Side-chain swaps in a minibinder against inositol-1-monophosphatase

The site considered here, on an inositol-1-monophosphatase from Actinomycetota, is a largely helical surface where acidic, basic and nonpolar side chains lie close together. A binder must cover enough of it to displace water without stranding charged groups, and the design at hand has 82 residues with which to do so. All structures and binding outcomes below come from computation, and none has been measured.

Target sequence: MTADPADLLVLAEKTAREAGDLVRDKREAVERMAVAGTKSTPTDVVTESDTAAEALIRSRLFAARPDDGFLGEEDGSVAGSTGVEWVVDPIDGTVNYLYGLPQYAVSIAARIDGVVRAGVVHNPASGETWTAVSGGGAFLDGGPVRVSSCSSLSLALVGTGFGYDAVRRARQAAVLLEVVPAVRDIRRAGAAALDLCAVATGRLDGYYERGLNPWDLAAGGLIAAEAGAVVSGLRGAEAGNDLALAATPGVAAELTALLERLGADHD

Starting binder sequence: RRRGRRFSSKELEEEFEDFLEEHGDFFSADDLKELKELFEEYKNTDDPREKYEIADEMIDFAFQYGFADAFIDLLILLFRGQ

Computed backbone of the complex, before any changes:
Amino acid sequence: MTADPADLLVLAEKTAREAGDLVRDKREAVERMAVAGTKSTPTDVVTESDTAAEALIRSRLFAARPDDGFLGEEDGSVAGSTGVEWVVDPIDGTVNYLYGLPQYAVSIAARIDGVVRAGVVHNPASGETWTAVSGGGAFLDGGPVRVSSCSSLSLALVGTGFGYDAVRRARQAAVLLEVVPAVRDIRRAGAAALDLCAVATGRLDGYYERGLNPWDLAAGGLIAAEAGAVVSGLRGAEAGNDLALAATPGVAAELTALLERLGADHD
Amino acid sequence: RRRGRRFSSKELEEEFEDFLEEHGDFFSADDLKELKELFEEYKNTDDPREKYEIADEMIDFAFQYGFADAFIDLLILLFRGQ
Repeated sequence: MTADPADLLVLAEKTAREAGDLVRDKREAVERMAVAGTKSTPTDVVTESDTAAEALIRSRLFAARPDDGFLGEEDGSVAGSTGVEWVVDPIDGTVNYLYGLPQYAVSIAARIDGVVRAGVVHNPASGETWTAVSGGGAFLDGGPVRVSSCSSLSLALVGTGFGYDAVRRARQAAVLLEVVPAVRDIRRAGAAALDLCAVATGRLDGYYERGLNPWDLAAGGLIAAEAGAVVSGLRGAEAGNDLALAATPGVAAELTALLERLGADHD
Repeated sequence: RRRGRRFSSKELEEEFEDFLEEHGDFFSADDLKELKELFEEYKNTDDPREKYEIADEMIDFAFQYGFADAFIDLLILLFRGQ
């Protein structure tokens, strides 16, 4: 079968919602058991939920498309033969999930011949679902979304995030020291895929983060781009591990220049 | 985030027997019979495409019971059996 991005999106969205229900219900069940005095640790809950969600996603996708590839946060890389590769983060925002904060998401993207062509980001806590196919625009729960009209960095609401390593976090804090006075305000919401969707929806005017993996970025990056964001790295690079940036066209140049001057793509 | 290695054929059978011992009372007698039949098909299938199809059936079957620990354990078992 030839790969139609719209058909891939239908499969991805159904799968993301099902996985979202699983991880949300698992989290709620653990809270009830903790009230009753059961002995599960919070870290065990996150690990079990990640594994179960990835297993569910793999099973659904491969039942429909057994010859596709897979790239996930867990150690489940599978080479495919169709030119389609699924890029999956079963729980983006795991610290938020651990603490019961309602900012976490299931992220599923489909690459066709190395290019992201379909993407879904589903927040099980809010019930919100962002979708896009290449050239089709971006949607929130079926309604079209677009970036804001913000055209000045000093008026921009800017999101960011931090890695886990203390040395990297110290560098990120040093960058942030200079960014804070240059913008309207900062948001550190705790889920990269949802920050990208927030730019797509006009809830943020810009976003940057160092250290993202492909599964953090693939679906949300497409959604932001289809909503009219500039999505890039620094110094002419594509958005990636060194730095991912998403911003309104009016903000992107100033934000890029600032982050380049600060060396935000280096430790 | 390593979950351990894939099961050998003998390990897969042992793990399913352990699953039944731990979770068998969760299922009705008729449903447990059906799950065992699906597992036999899954275990005896050499075609990866057929394995995914049977696993999907087992997941749908178990999903009727919601997101209980039995369903989670089945997902992980099938993930390692592929």

The starting design has no reliably predicted placement on the target. It serves as the current lead until a candidate improves on it, and each candidate is built from the current lead and compared with it.

The first candidate carries Y52H in binder helix 3, F67G and F71M in helix 4, and Q82D at the C-terminus. None of the old residues has an assignable contact. The candidate is predicted to bind worse and is set aside. Its placement is also uncertain, so contacts cannot explain the result, although removing three aromatic rings and putting glycine in a helix could weaken the fold.

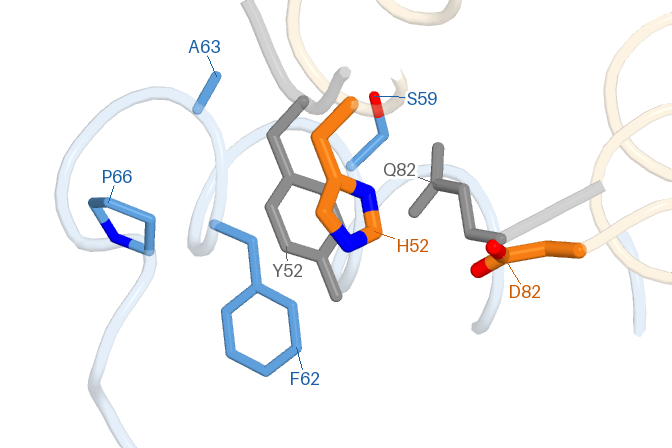
Binder swaps Y52H and Q82D near target Ser59, Phe62, Ala63 and Pro66, with old side chains gray, new ones orange and target residues blue. Dashes in these pictures mark polar contacts in a single prediction; the description keeps to bonds found in a majority of the models.

The next candidate combines R3Q in helix 1 with R49I, Y52L and D60Y in helix 3, again at positions without known partners. The predicted effect is negative, and the starting design is kept. No dependable complex emerges, which leaves the cause open.

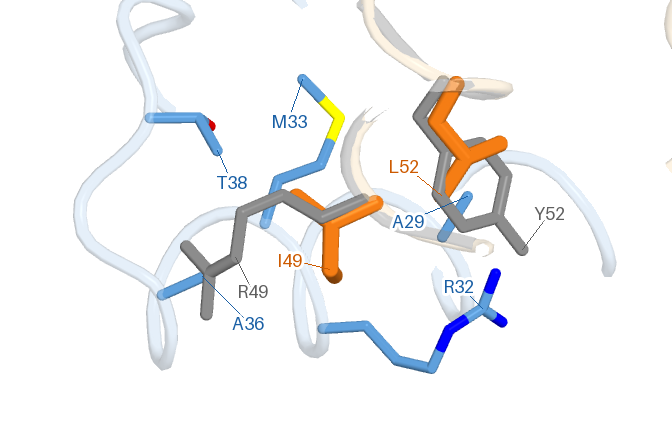
Binder swaps Y52L and R49I, with the old binder laid onto the new pose, near target Ala29, Arg32, Met33, Ala36 and Thr38.

R1H changes the N-terminal residue, and F79E replaces an aromatic ring in helix 4 with a carboxylate. Neither old residue has an established contact. The pair is computed to be favorable and gives a new lead with a defined position on the target. Binder Glu79 lies against target Ala55 and Arg58 and forms a salt bridge with the arginine, despite the nearby negative charge of target Asp75. Binder His1 only grazes target Glu74. The salt bridge may help locate the helix, but the two swaps are not separated.

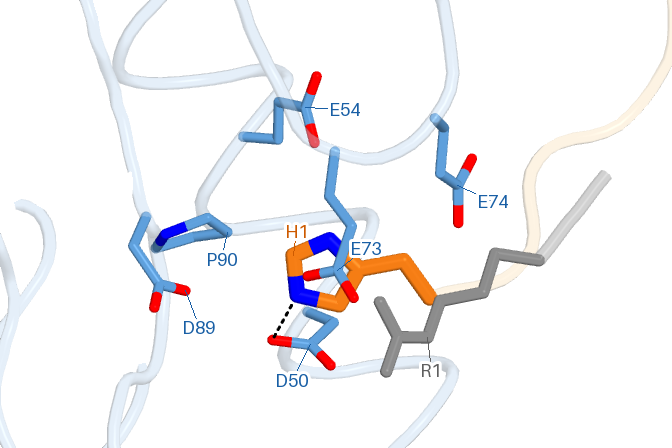
Binder swap R1H with target Asp50, Glu54, Glu73, Glu74, Asp89 and Pro90.

R49L, A55L and E79I place aliphatic side chains at three interface positions. In the current lead, Arg49 rests on target Pro66, Ala55 brushes target Ser59, and Glu79 pairs with target Arg58. This candidate is predicted to bind much worse and is dropped. It has no trustworthy placement. Loss of the two charged groups or crowding at binder position 55 could contribute, and the data do not distinguish them.

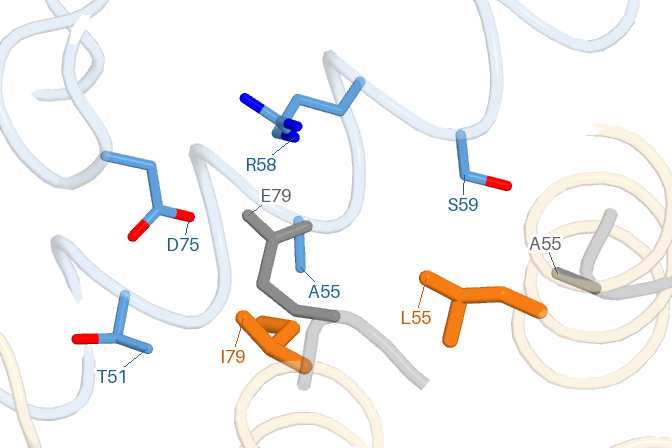
Binder swaps E79I and A55L with target Thr51, Ala55, Arg58, Ser59 and Asp75.

Another candidate joins H1N and R2Q with Y52I and F67G. Binder His1 and Arg2 barely reach target Glu74, whereas Tyr52 lies against target Phe62 and Phe67 covers target Asp21, Leu22 and Asp25. The predicted effect is strongly negative, so the lead stands. The complex is no longer well defined. Removing two aromatic contacts seems a likelier cause than changing the N-terminus, and glycine may also loosen helix 4.

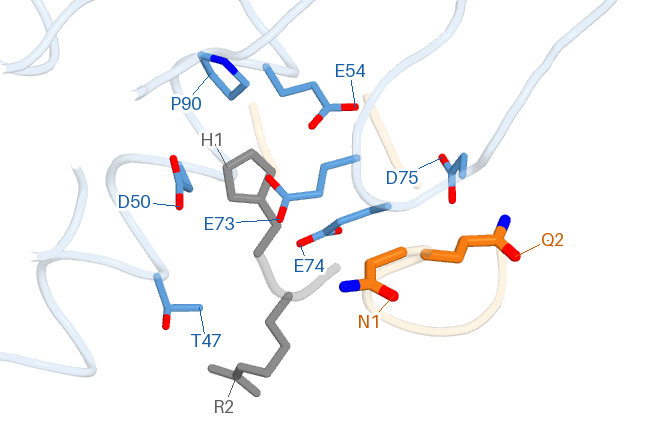
Binder swaps H1N and R2Q, laid onto the earlier design's pose, with target Thr47, Asp50, Glu54, Glu73, Glu74, Asp75 and Pro90.

K43L in helix 2, P48M and F63K in helix 3, and G81S in helix 4 all replace residues that make no consistent contact with the target. The candidate is predicted to bind better, and all four swaps are carried forward. Of the new residues only Lys63 engages the target, packing against Glu18 and forming a salt bridge with it, though it also approaches the like-charged Arg60. Elsewhere, binder Ile76 gains contact with target Glu48, Glu79 trades its packing on target Arg58 for Thr51, and binder Arg3 is no longer close to target Arg58. The new ion pair is a plausible contributor, as is replacing proline and glycine with better helix formers.

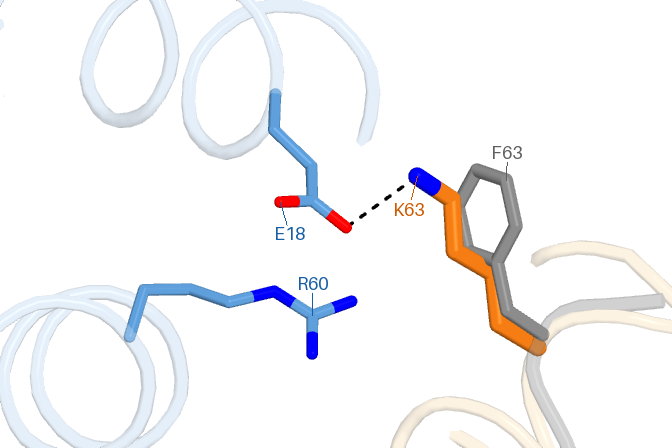
Binder swap F63K with target Glu18 and Arg60.

K63D, made alone, reverses the charge of the binder residue that sits between target Glu18 and Arg60. The swap is computed to be highly unfavorable and is not kept. The binder loses its defined placement. Aspartate might in principle pair with the arginine, but the result suggests that the glutamate matters more here, so that a short acid exchanges attraction for repulsion.

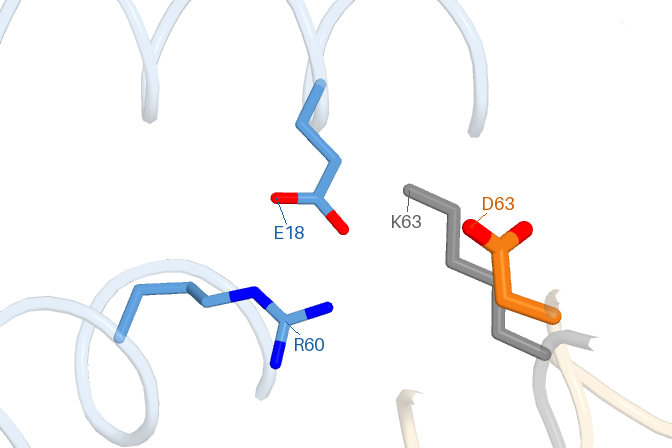
Binder swap K63D with target Glu18 and Arg60.

D56E, I59V and K63R are conservative swaps along helix 3. Binder Asp56 forms a salt bridge with target Arg60 and rests on Ala63, Ile59 lightly touches target Leu56, Ser59 and Arg60, and Lys63 pairs with target Glu18. The candidate is predicted to bind worse, leaving the lead unchanged. Glu56 and Val59 reproduce the old contacts, but Arg63 merely skims Glu18 without a salt bridge, and binder Glu79 loses target Thr51. The missing ion pair is the most apparent explanation, which would mean that geometry counts at position 63 as well as charge.

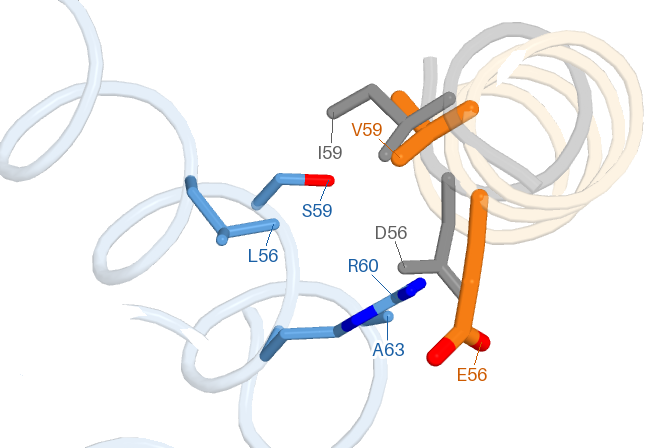
Binder swaps D56E and I59V with target Leu56, Ser59, Arg60 and Ala63.

A55I in helix 3 is next combined with A68M and D69L in helix 4. Binder Ala55 has only marginal contact with target Ser59, Ala68 has no regular partner, and Asp69 forms a salt bridge with target Lys26. The predicted effect is positive, and this candidate becomes the lead. Met68 now reaches target Leu22, Leu69 lies on target Asp25 and Lys26, and Ile55 still just touches Ser59. The binder also shifts: its Ile59 settles onto target Leu56 and Arg60, its Asp56 gains a backbone hydrogen bond with Arg60, and its Phe67 leaves the interface. Added nonpolar packing, including against the hydrocarbon part of Lys26, probably outweighs the lost salt bridge, though no swap can be credited alone.

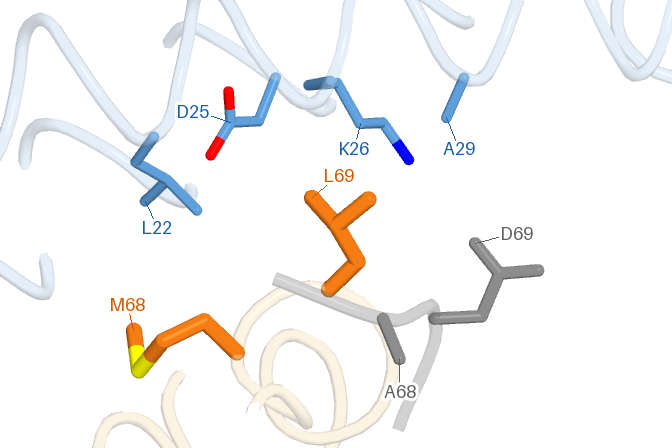
Binder swaps D69L and A68M with target Leu22, Asp25, Lys26 and Ala29.

I55T, I59D and I76T turn three binder isoleucines polar. Ile55 is at the edge of target Ser59, Ile59 lies on target Leu56 and Arg60, and Ile76 covers target Thr51 and Ala52. The set is computed to be very unfavorable and is discarded. No reliable complex remains. Polar groups presumably pay for dehydration on this surface without replacing the lost packing, even with Arg60 available near the new aspartate.

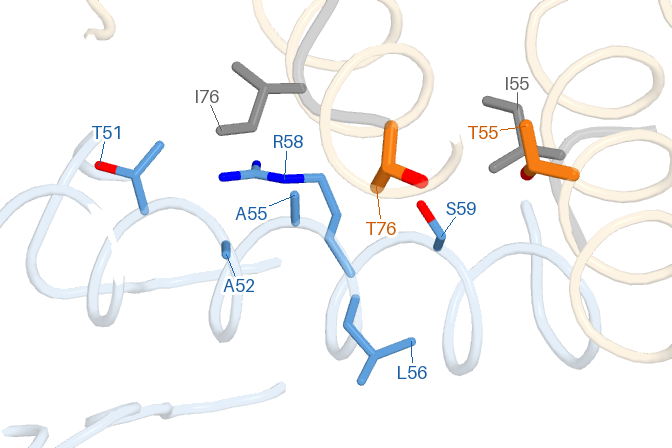
Binder swaps I76T and I55T, laid onto the earlier design's pose, with target Thr51, Ala52, Ala55, Leu56, Arg58 and Ser59.

I55W alone puts an indole ring where isoleucine makes light contact with target Ser59. The candidate is predicted to bind far worse, and Ile55 stays. The placement becomes uncertain, perhaps because a position that accommodates alanine or isoleucine has no room for so large a ring.

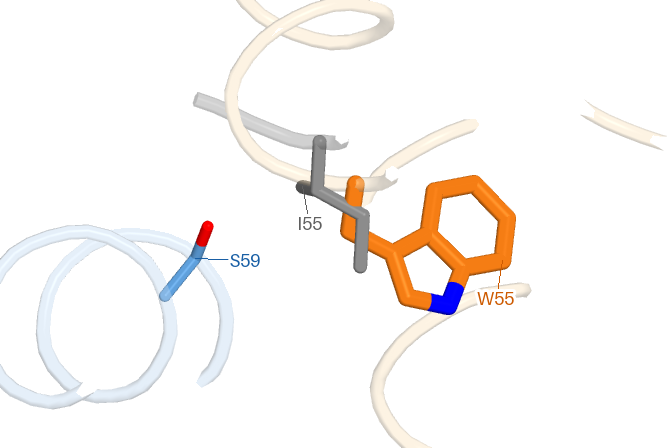
Binder swap I55W with target Ser59.

I72L, E79V and R80K all fall in helix 4. Binder Ile72 contacts target Leu22 and Ala52, Glu79 packs against target Ala55 and Arg58 and pairs with the latter, and Arg80 grazes target Thr51 and Asp75. The predicted effect is about neutral, and the current lead is retained. Leu72 and Val79 keep the packing, but the salt bridge to Arg58 disappears, as do the repulsion from Asp75 and the contact of binder Met68 with Leu22. In exchange, Lys80 pairs with target Asp75, binder Tyr52 hydrogen-bonds to Arg58, and binder Asp56 packs against Arg60. These changes may cancel, and they indicate that an acid at position 79 is dispensable in this setting.

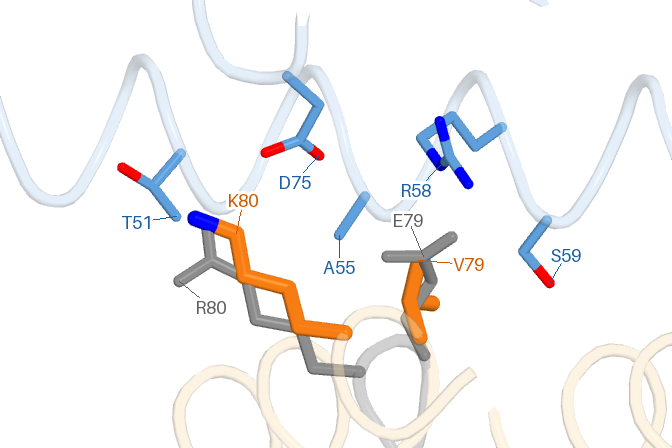
Binder swaps E79V and R80K with target Thr51, Ala55, Arg58, Ser59 and Asp75.

E57K reverses the charge of a helix 3 residue that has no persistent target contact. The swap is computed to be favorable and is adopted. Lys57 makes no steady contact either, so the interface offers no direct explanation. One possibility is reduced long-range repulsion between two acidic proteins.

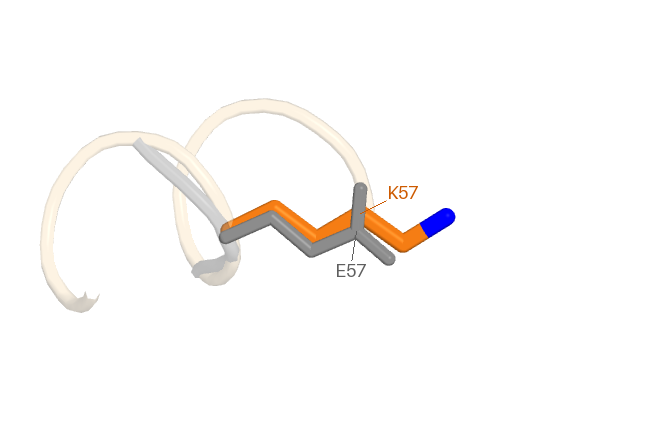
Binder swap E57K, with no target residue close enough to be drawn.

E53V in helix 3 accompanies F67L and I76V in helix 4. Binder Glu53 and Phe67 have no lasting target contacts, while Ile76 rests on target Thr51 and Ala52. The candidate is predicted to bind better and takes the lead. Val76 keeps both contacts and adds target Glu48, Val53 lightly touches target Phe62 and Ala63, and Leu67 remains out of contact. Binder Arg49 gives up packing on target Pro66 and a salt bridge with Asp67, and instead hydrogen-bonds to the backbone of target Pro66, Asp68 and Ala79. Binder Ile72 loses target Ala52. A slightly different seating that lets the arginine engage the loops may account for the gain, but the swaps are not tested singly.

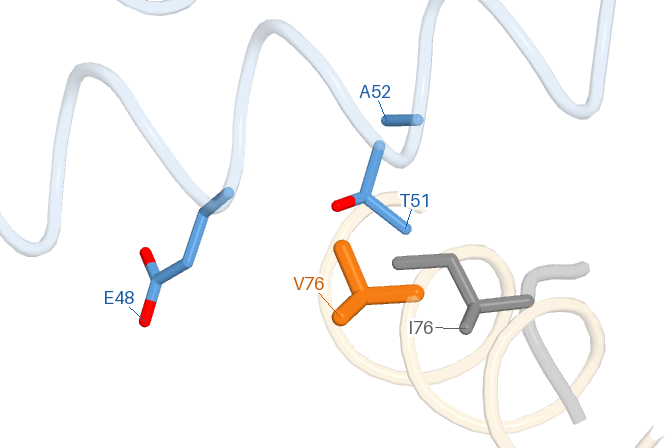
Binder swap I76V with target Glu48, Thr51 and Ala52.

This candidate is the best design overall. It is predicted to bind far better than the start, and its interface is modelled with confidence.

Final binder sequence: HRRGRRFSSKELEEEFEDFLEEHGDFFSADDLKELKELFEEYLNTDDMREKYVIIDKMIDFAKQYGLMLAFIDLLVLLERSQ

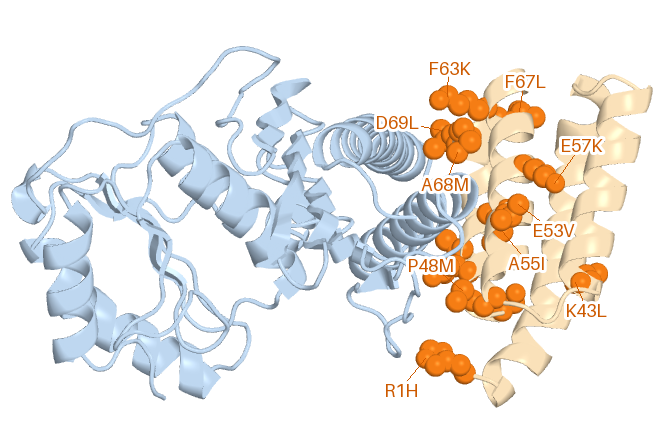
The whole final complex, with the target pale blue, the binder pale orange and side chains that differ from the start as orange spheres.

For this target, the predictions favor two binder helices with nonpolar packing bordered by well-placed polar groups. On helix 3, Met48 contacts target Val78, Arg49 donates hydrogen bonds to the loop backbone, and Tyr52 lies across target Arg58, Ser59 and Phe62. Isoleucines at 55 and 59 cover target Ser59, Leu56 and Arg60. Acids at 56 and 60 pair with target Arg60, and lysine at 63 pairs with target Glu18. On helix 4, Met68, Leu69 and Ile72 cover target Leu22, Asp25, Lys26 and Ala29, while Leu75 and Val76 fit over the region of target Thr51, Ala52 and Ala55. Position 79 appears to need packing more than charge, since even the final Glu79 rests on target Thr51 and Ala55 without a salt bridge. Away from the interface, lysine is preferred to glutamate at 57.

The clearest things to avoid are aspartate at binder position 63 and tryptophan at 55, each computed to be strongly unfavorable alone. With less certainty, because the swaps come in groups, the predictions also argue against arginine at 63, polar residues at 55, 59 and 76, glycine at 67, and replacing Arg49 or Tyr52.